The target was a Crp/Fnr family transcriptional regulator from Alphaproteobacteria.

Target sequence: MSQSGIASICAALRHLLPFAELADVELETIARHGKMRRYEPGTLILPKAKIANMLVVQMAGSAVIEQTGEANTQPAPAIFDASGLLFGLEAVGDYVAGPDGLEALLFAKPHVYTMALECPSFTVGLLRMQEGDAR

Starting minibinder sequence: SIRRRLDEAFEEALRRMRRSGFKDKELIRRLRRIVDALFDHLPEEGGGSPEENLERIKRFLERFVRVLLN

Every structure and outcome described here was predicted by computation, and none was measured in an experiment.

## Mutant 1: p.Phe64Tyr

The predicted result of p.Phe64Tyr was a setback. On the binder's third helix, Phe64 had rested against target Pro120, Thr123, Val124 and Leu127, whereas the mutant could not be placed reliably. The added hydroxyl may have suited this largely nonpolar patch poorly, and the swap was dropped.

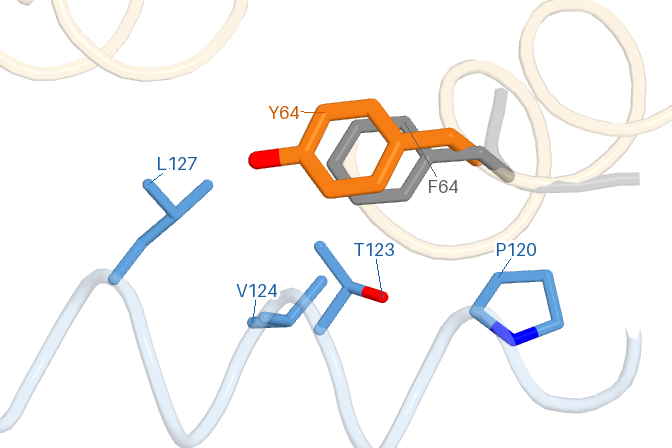
The p.Phe64Tyr swap beside target Pro120, Thr123, Val124 and Leu127, with the old side chain gray, the new one orange and target residues blue. In every panel, a dashed line is a polar contact in that particular model; the text counts only contacts that most of the models share.

## Mutant 2: p.Val67Leu

Judged against the parent sequence, the p.Val67Leu mutant had a far firmer predicted hold. Near the end of the third helix, valine had touched target Pro120; leucine also reached Ser121, probably covering more surface. Elsewhere, binder Arg30 gained a salt bridge with target Glu131. This mutant became the parent sequence.

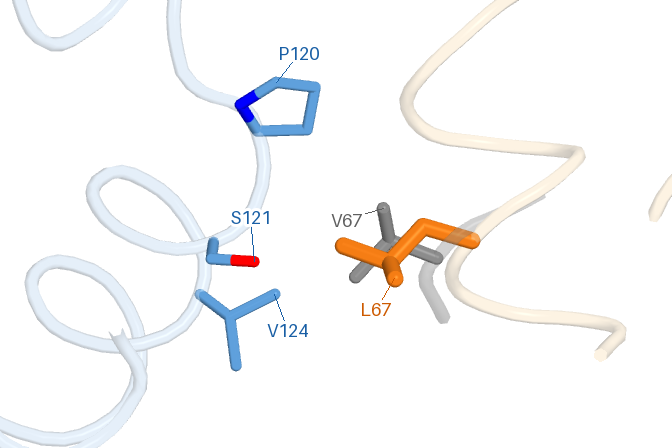
The p.Val67Leu swap beside target Pro120, Ser121 and Val124.

## Mutant 3: p.Gly48Pro

With p.Gly48Pro, predicted affinity fell sharply. Neither residue made lasting target contact from this binder loop, though binder Arg30 traded its salt bridge for a hydrogen bond to the backbone of target Gln130. Proline may have restricted a turn that needed glycine's flexibility.

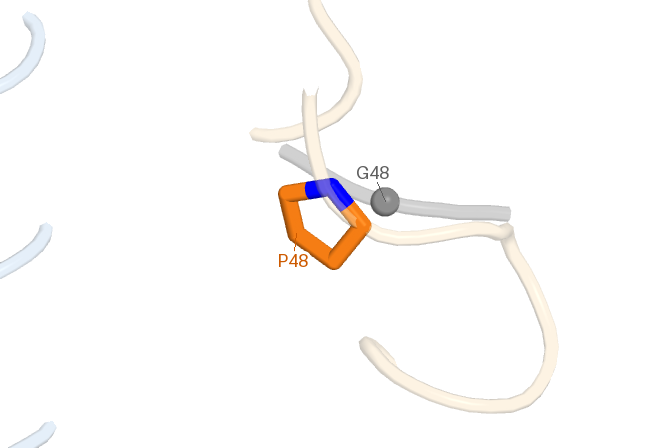
The p.Gly48Pro swap, with no target residue near enough to draw.

## Mutant 4: p.His41Ala

Here p.His41Ala greatly lowered predicted binding. On the binder's second helix, both histidine and alanine touched target Tyr113, so the contacts alone did not explain the loss. A methyl group presumably covered the aromatic ring less well than histidine had.

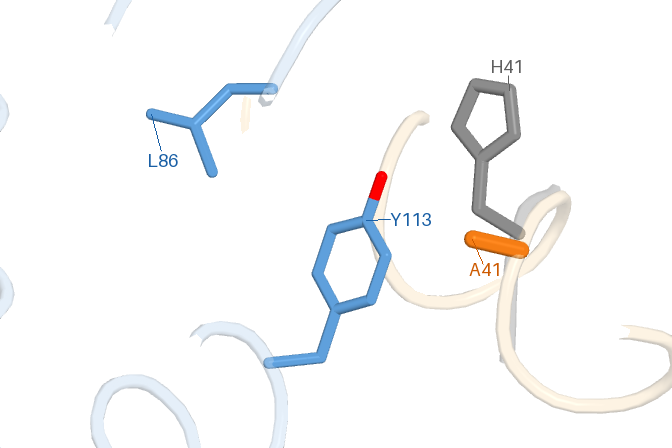
The p.His41Ala swap beside target Leu86 and Tyr113.

## Mutant 5: p.His41Tyr

In the predictions, p.His41Tyr amounted to a setback. Tyrosine kept histidine's contact with target Tyr113 and added Lys109 and Pro110, yet the wider reach did not pay. With a smaller and a larger replacement both losing, histidine's size or polarity seemed the better match, and it stayed.

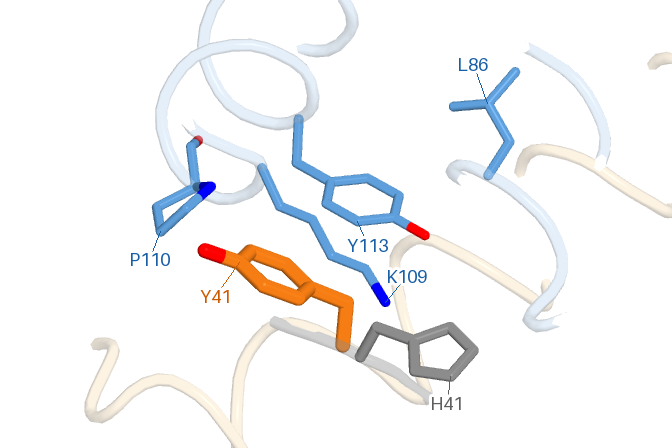
The p.His41Tyr swap beside target Leu86, Lys109, Pro110 and Tyr113.

## Mutant 6: p.Leu31Met, p.Arg33Glu, p.Ile34Leu

Compared with the parent sequence, the mutant carrying p.Leu31Met, p.Arg33Glu and p.Ile34Leu had a much looser modelled grip. All lay on the second helix. Methionine, like leucine, only grazed target Leu127. Glutamate still touched target Phe87 but lost arginine's hydrogen bond to the Arg135 backbone. Binder Ile34 had contacted target Phe87, Thr123, Leu126 and Leu127, while leucine kept only Leu127. No single swap could be blamed.

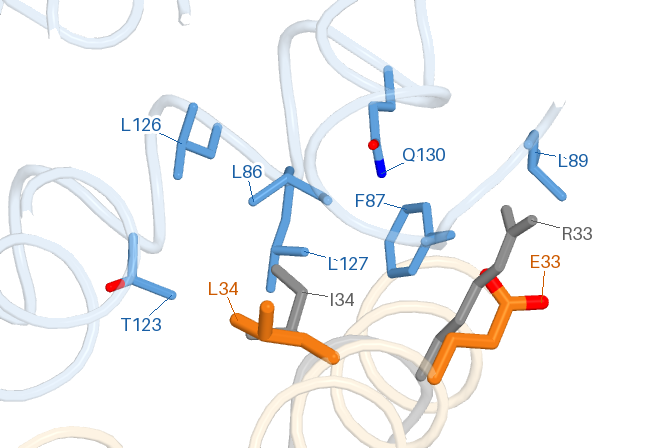
The p.Ile34Leu and p.Arg33Glu swaps near target Phe87, Thr123, Leu126 and Leu127.

## Mutant 7: p.Ile34Val, p.Leu38Arg, p.Leu67Ala

When p.Ile34Val, p.Leu38Arg and p.Leu67Ala were combined, predicted affinity fell steeply, and no dependable pose emerged. Two nonpolar interface side chains had shrunk, and a charge had replaced the second-helix leucine lying against target Tyr113 and Leu117. Any of these could have disrupted the packing.

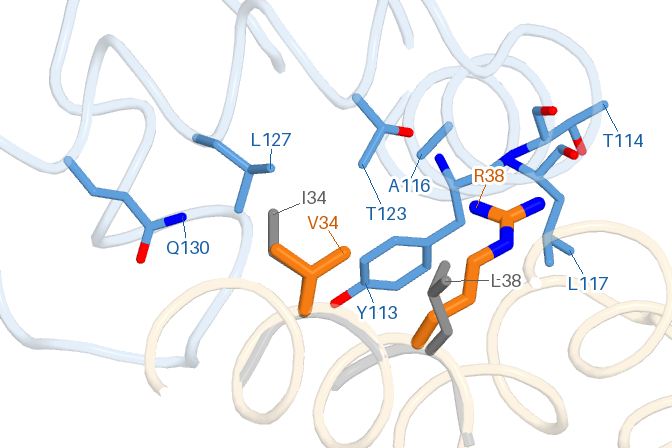
The p.Ile34Val and p.Leu38Arg swaps, overlaid on the parent's pose, near target Tyr113, Leu117, Thr123 and Leu127.

## Mutant 8: p.Phe64Val

Here p.Phe64Val raised predicted binding. Valine kept target Pro120, gave up Val124 and Leu127, and picked up Thr123. Binder Arg30 lost its salt bridge but hydrogen-bonded to the backbone of target Leu126, and binder His41 hydrogen-bonded to target Tyr113, while binder Arg33 lost its backbone bond. A smaller, still nonpolar residue may have let the helices settle differently. This mutant became the parent sequence.

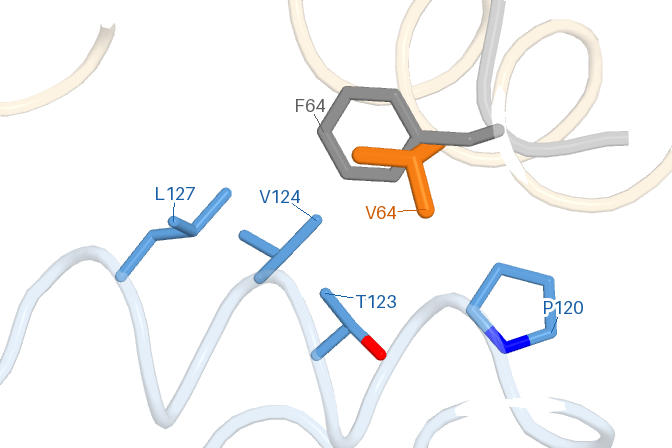
The p.Phe64Val swap beside target Pro120, Thr123, Val124 and Leu127.

## Mutant 9: p.Glu26Lys, p.Leu38Ile, p.Val64Phe

Together, p.Glu26Lys, p.Leu38Ile and p.Val64Phe gave a predicted improvement. Binder position 26 had no stable target contact before or after, and isoleucine met target Tyr113 and Leu117 as leucine had. The restored phenylalanine regained target Val124 and Leu127, binder Arg33 recovered its backbone bond, and binder Leu42 reached target Pro110.

Because phenylalanine had previously trailed valine, the gain probably involved one or both of the other swaps, though neither was tested alone. All were carried into the new parent sequence.

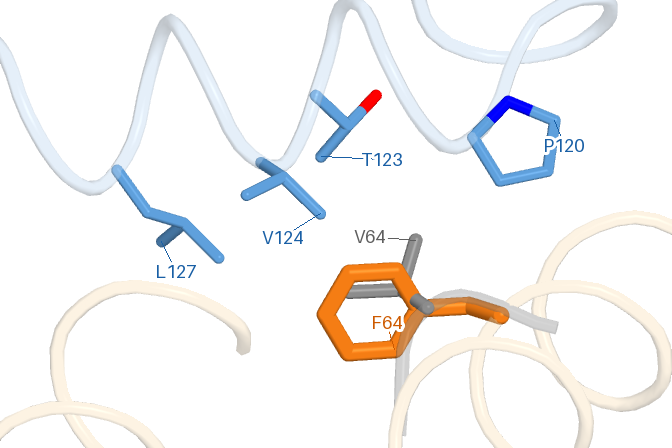
The p.Val64Phe swap beside target Pro120, Thr123, Val124 and Leu127.

## Mutant 10: p.Ala37Glu

Relative to the parent sequence, p.Ala37Glu left the predicted hold far looser. On the second helix, alanine had sat against target Phe87; glutamate touched Leu86 too, likely an awkward setting for a charge. Binder Glu45 also lost its salt bridge with target Lys109.

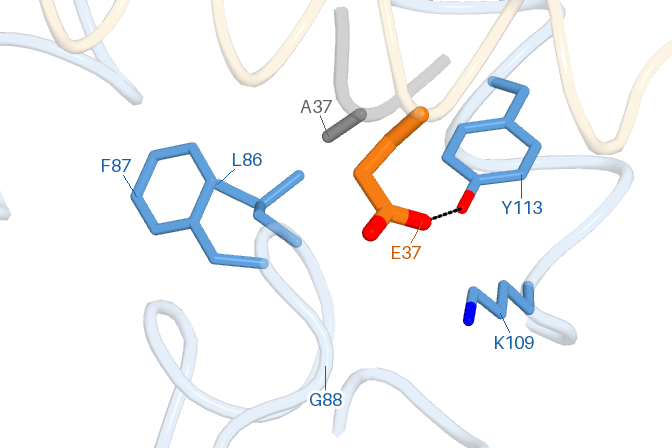
The p.Ala37Glu swap beside target Leu86, Phe87, Lys109 and Tyr113.

## Mutant 11: p.Glu45Leu

Through p.Glu45Leu, computed affinity dropped markedly. At the end of the second helix, glutamate had touched target Pro110 and paired with Lys109. Leucine contacted Pro110 and Tyr113 but could form no salt bridge, and binder Leu42 lost those same target residues. Nonpolar contact apparently could not replace the charge pair.

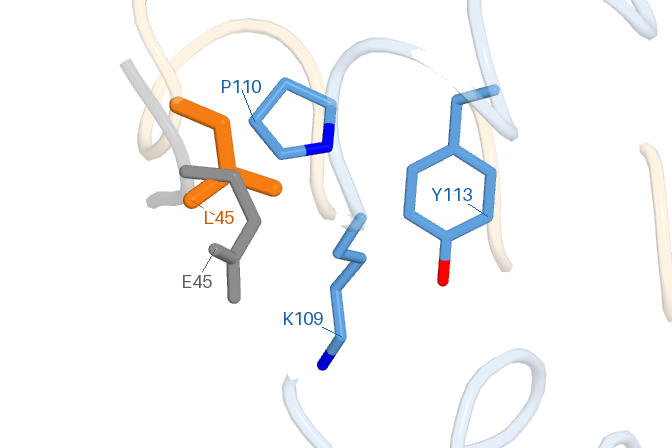
The p.Glu45Leu swap beside target Lys109, Pro110 and Tyr113.

## Mutant 12: p.Arg56Lys

Here p.Arg56Lys kept predicted binding about steady. From the third helix, arginine had leaned on target Leu117. Lysine only brushed it, but binder Ile57 came into contact, perhaps compensating. The parent sequence kept its arginine.

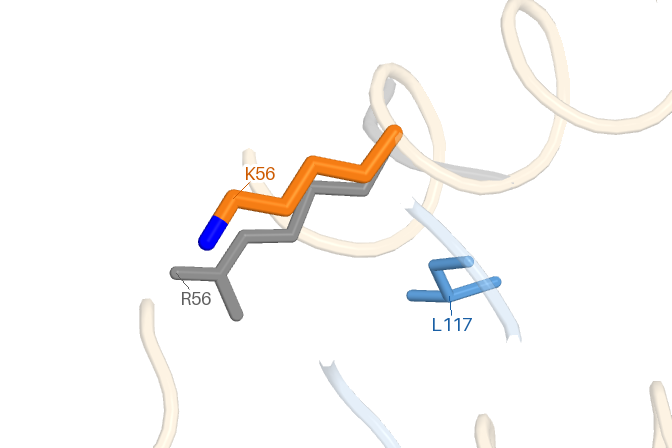
The p.Arg56Lys swap beside target Leu117.

## Mutant 13: p.Arg33Phe

For p.Arg33Phe, the prediction was a large setback. Phenylalanine preserved the contact with target Phe87 but could not make arginine's hydrogen bond to the Arg135 backbone. The binder shifted, and its Ala37 moved from target Phe87 to Tyr113. Arginine's polar tip may have helped position the helix.

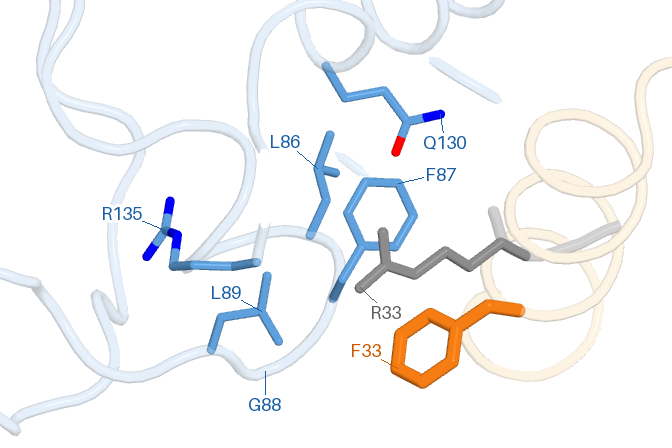
The p.Arg33Phe swap beside target Leu86, Phe87, Gln130 and Arg135.

## Mutant 14: p.Leu27Tyr, p.Glu45Arg, p.Phe60Tyr

Set against the parent sequence, the mutant with p.Leu27Tyr, p.Glu45Arg and p.Phe60Tyr had a far weaker predicted hold. On the second helix, Tyr27 retained leucine's contact with target Leu127, while Arg45 lost the pairing with target Lys109. On the third, Tyr60 hydrogen-bonded to target Thr123 but surrendered phenylalanine's contacts with Ala116 and Pro120. This mutant could not separate their effects.

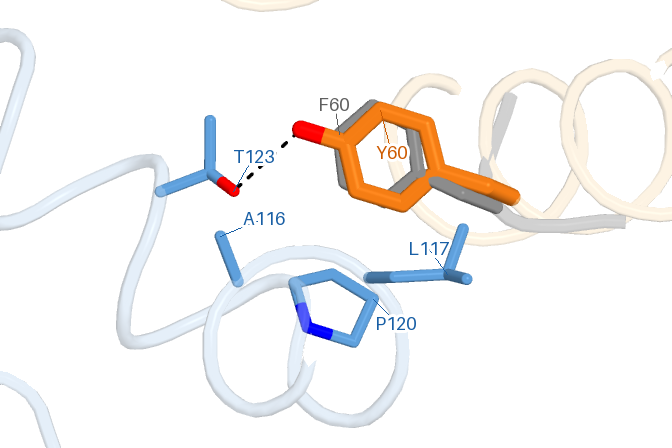
The p.Phe60Tyr swap beside target Ala116, Leu117, Pro120 and Thr123.

## Mutant 15: p.Arg30Lys

With p.Arg30Lys, modelled affinity fell a long way. Arginine on the second helix had lain against target Gln130 and Glu131. Lysine left Glu131 and hydrogen-bonded to the backbones of Gln130 and Asp133. Farther along, binder Leu42 lost contacts and Glu45 lost its salt bridge, suggesting that arginine's shape mattered as well as its charge.

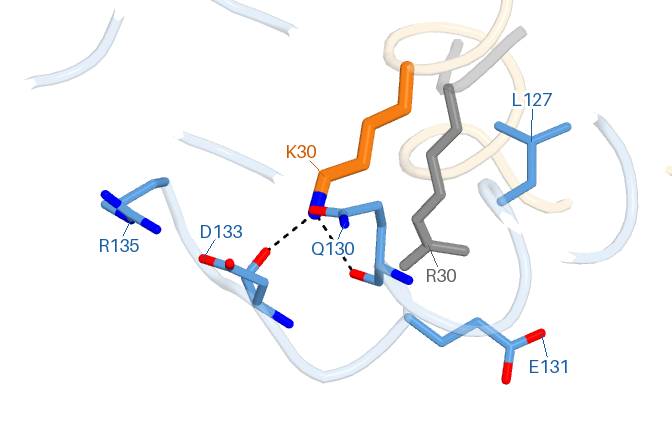
The p.Arg30Lys swap beside target Gln130, Glu131 and Asp133.

## Mutant 16: p.Glu45Lys

Here p.Glu45Lys lowered predicted binding. Lysine touched only target Pro110, losing glutamate's salt bridge to Lys109, which it would tend to repel. Binder Arg56 gained a salt bridge with target Glu118, but the mutant still trailed, again pointing to the value of an acid at position 45.

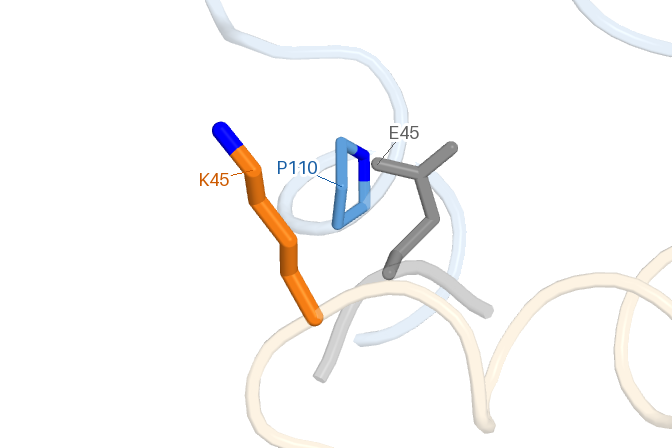
The p.Glu45Lys swap beside target Pro110, with the old binder overlaid on the new pose.

## Mutant 17: p.Phe60Tyr

On its own, p.Phe60Tyr was a large predicted setback. Tyrosine kept phenylalanine's contacts with target Ala116, Leu117, Pro120 and Thr123 and added a hydrogen bond to Thr123. However, binder Leu42 came away from target Pro110 and Tyr113. Accommodating the hydroxyl may have cost more than the new bond returned.

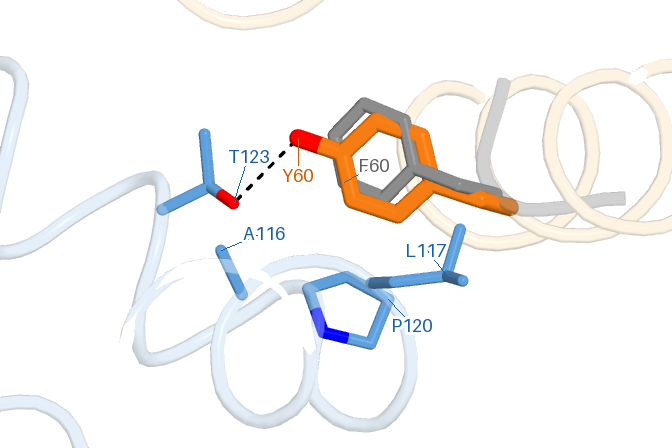
The p.Phe60Tyr swap beside target Ala116, Leu117, Pro120 and Thr123.

## Mutant 18: p.Glu45Arg, p.Phe60Tyr, p.Leu67Ile

Next to the parent sequence, the mutant bearing p.Glu45Arg, p.Phe60Tyr and p.Leu67Ile had a much looser predicted hold. Binder Arg45 lacked the salt bridge to target Lys109, Tyr60 again hydrogen-bonded to target Thr123, and Ile67 touched target Pro120 as leucine had. Since the tyrosine had been costly alone, little could be concluded about the other swaps.

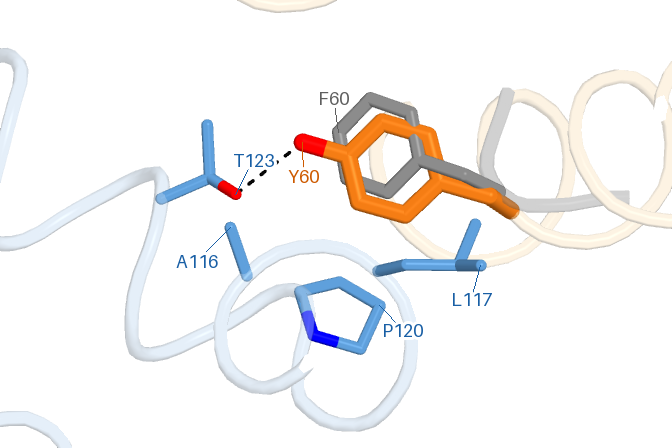
The p.Phe60Tyr swap in this combination, beside target Ala116, Leu117, Pro120 and Thr123.

## What the predictions favored

The best design was mutant 9, which differed from the start by p.Glu26Lys, p.Leu38Ile and p.Val67Leu. It had a confidently modelled interface and far better predicted binding than the starting design.

Final sequence: SIRRRLDEAFEEALRRMRRSGFKDKKLIRRLRRIVDAIFDHLPEEGGGSPEENLERIKRFLERFVRLLLN

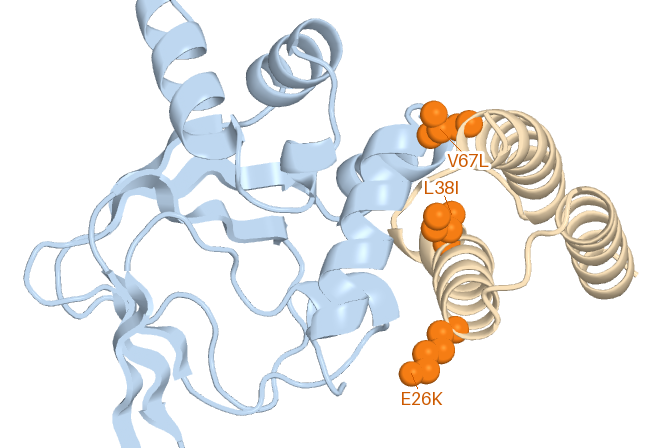
The final complex, with the target pale blue, the binder pale orange and side chains differing from the start as orange spheres.

The predictions favored a nonpolar core on the binder's second and third helices: Ile34 against target Phe87 and Leu127, little Ala37 against Phe87, Ile38 against Tyr113 and Leu117, and Phe60 across Ala116, Leu117, Pro120 and Thr123. Leucine beat valine at binder position 67, beside target Pro120, while position 64 accepted phenylalanine or valine.

Around that core, they favored binder Arg30 by target Gln130 and Glu131, Arg33 bonding to the target's Arg135 backbone, His41 against target Tyr113, and Glu45 paired with target Lys109. Binder position 56 tolerated arginine or lysine.

The changes to avoid in the binder were a hydroxyl on the rings at 60 or 64, an acid at 37, proline at 48, and loss of the acid at 45, the histidine at 41 or the arginines at 30 and 33. Extra contacts or a new hydrogen bond did not by themselves mean tighter predicted binding.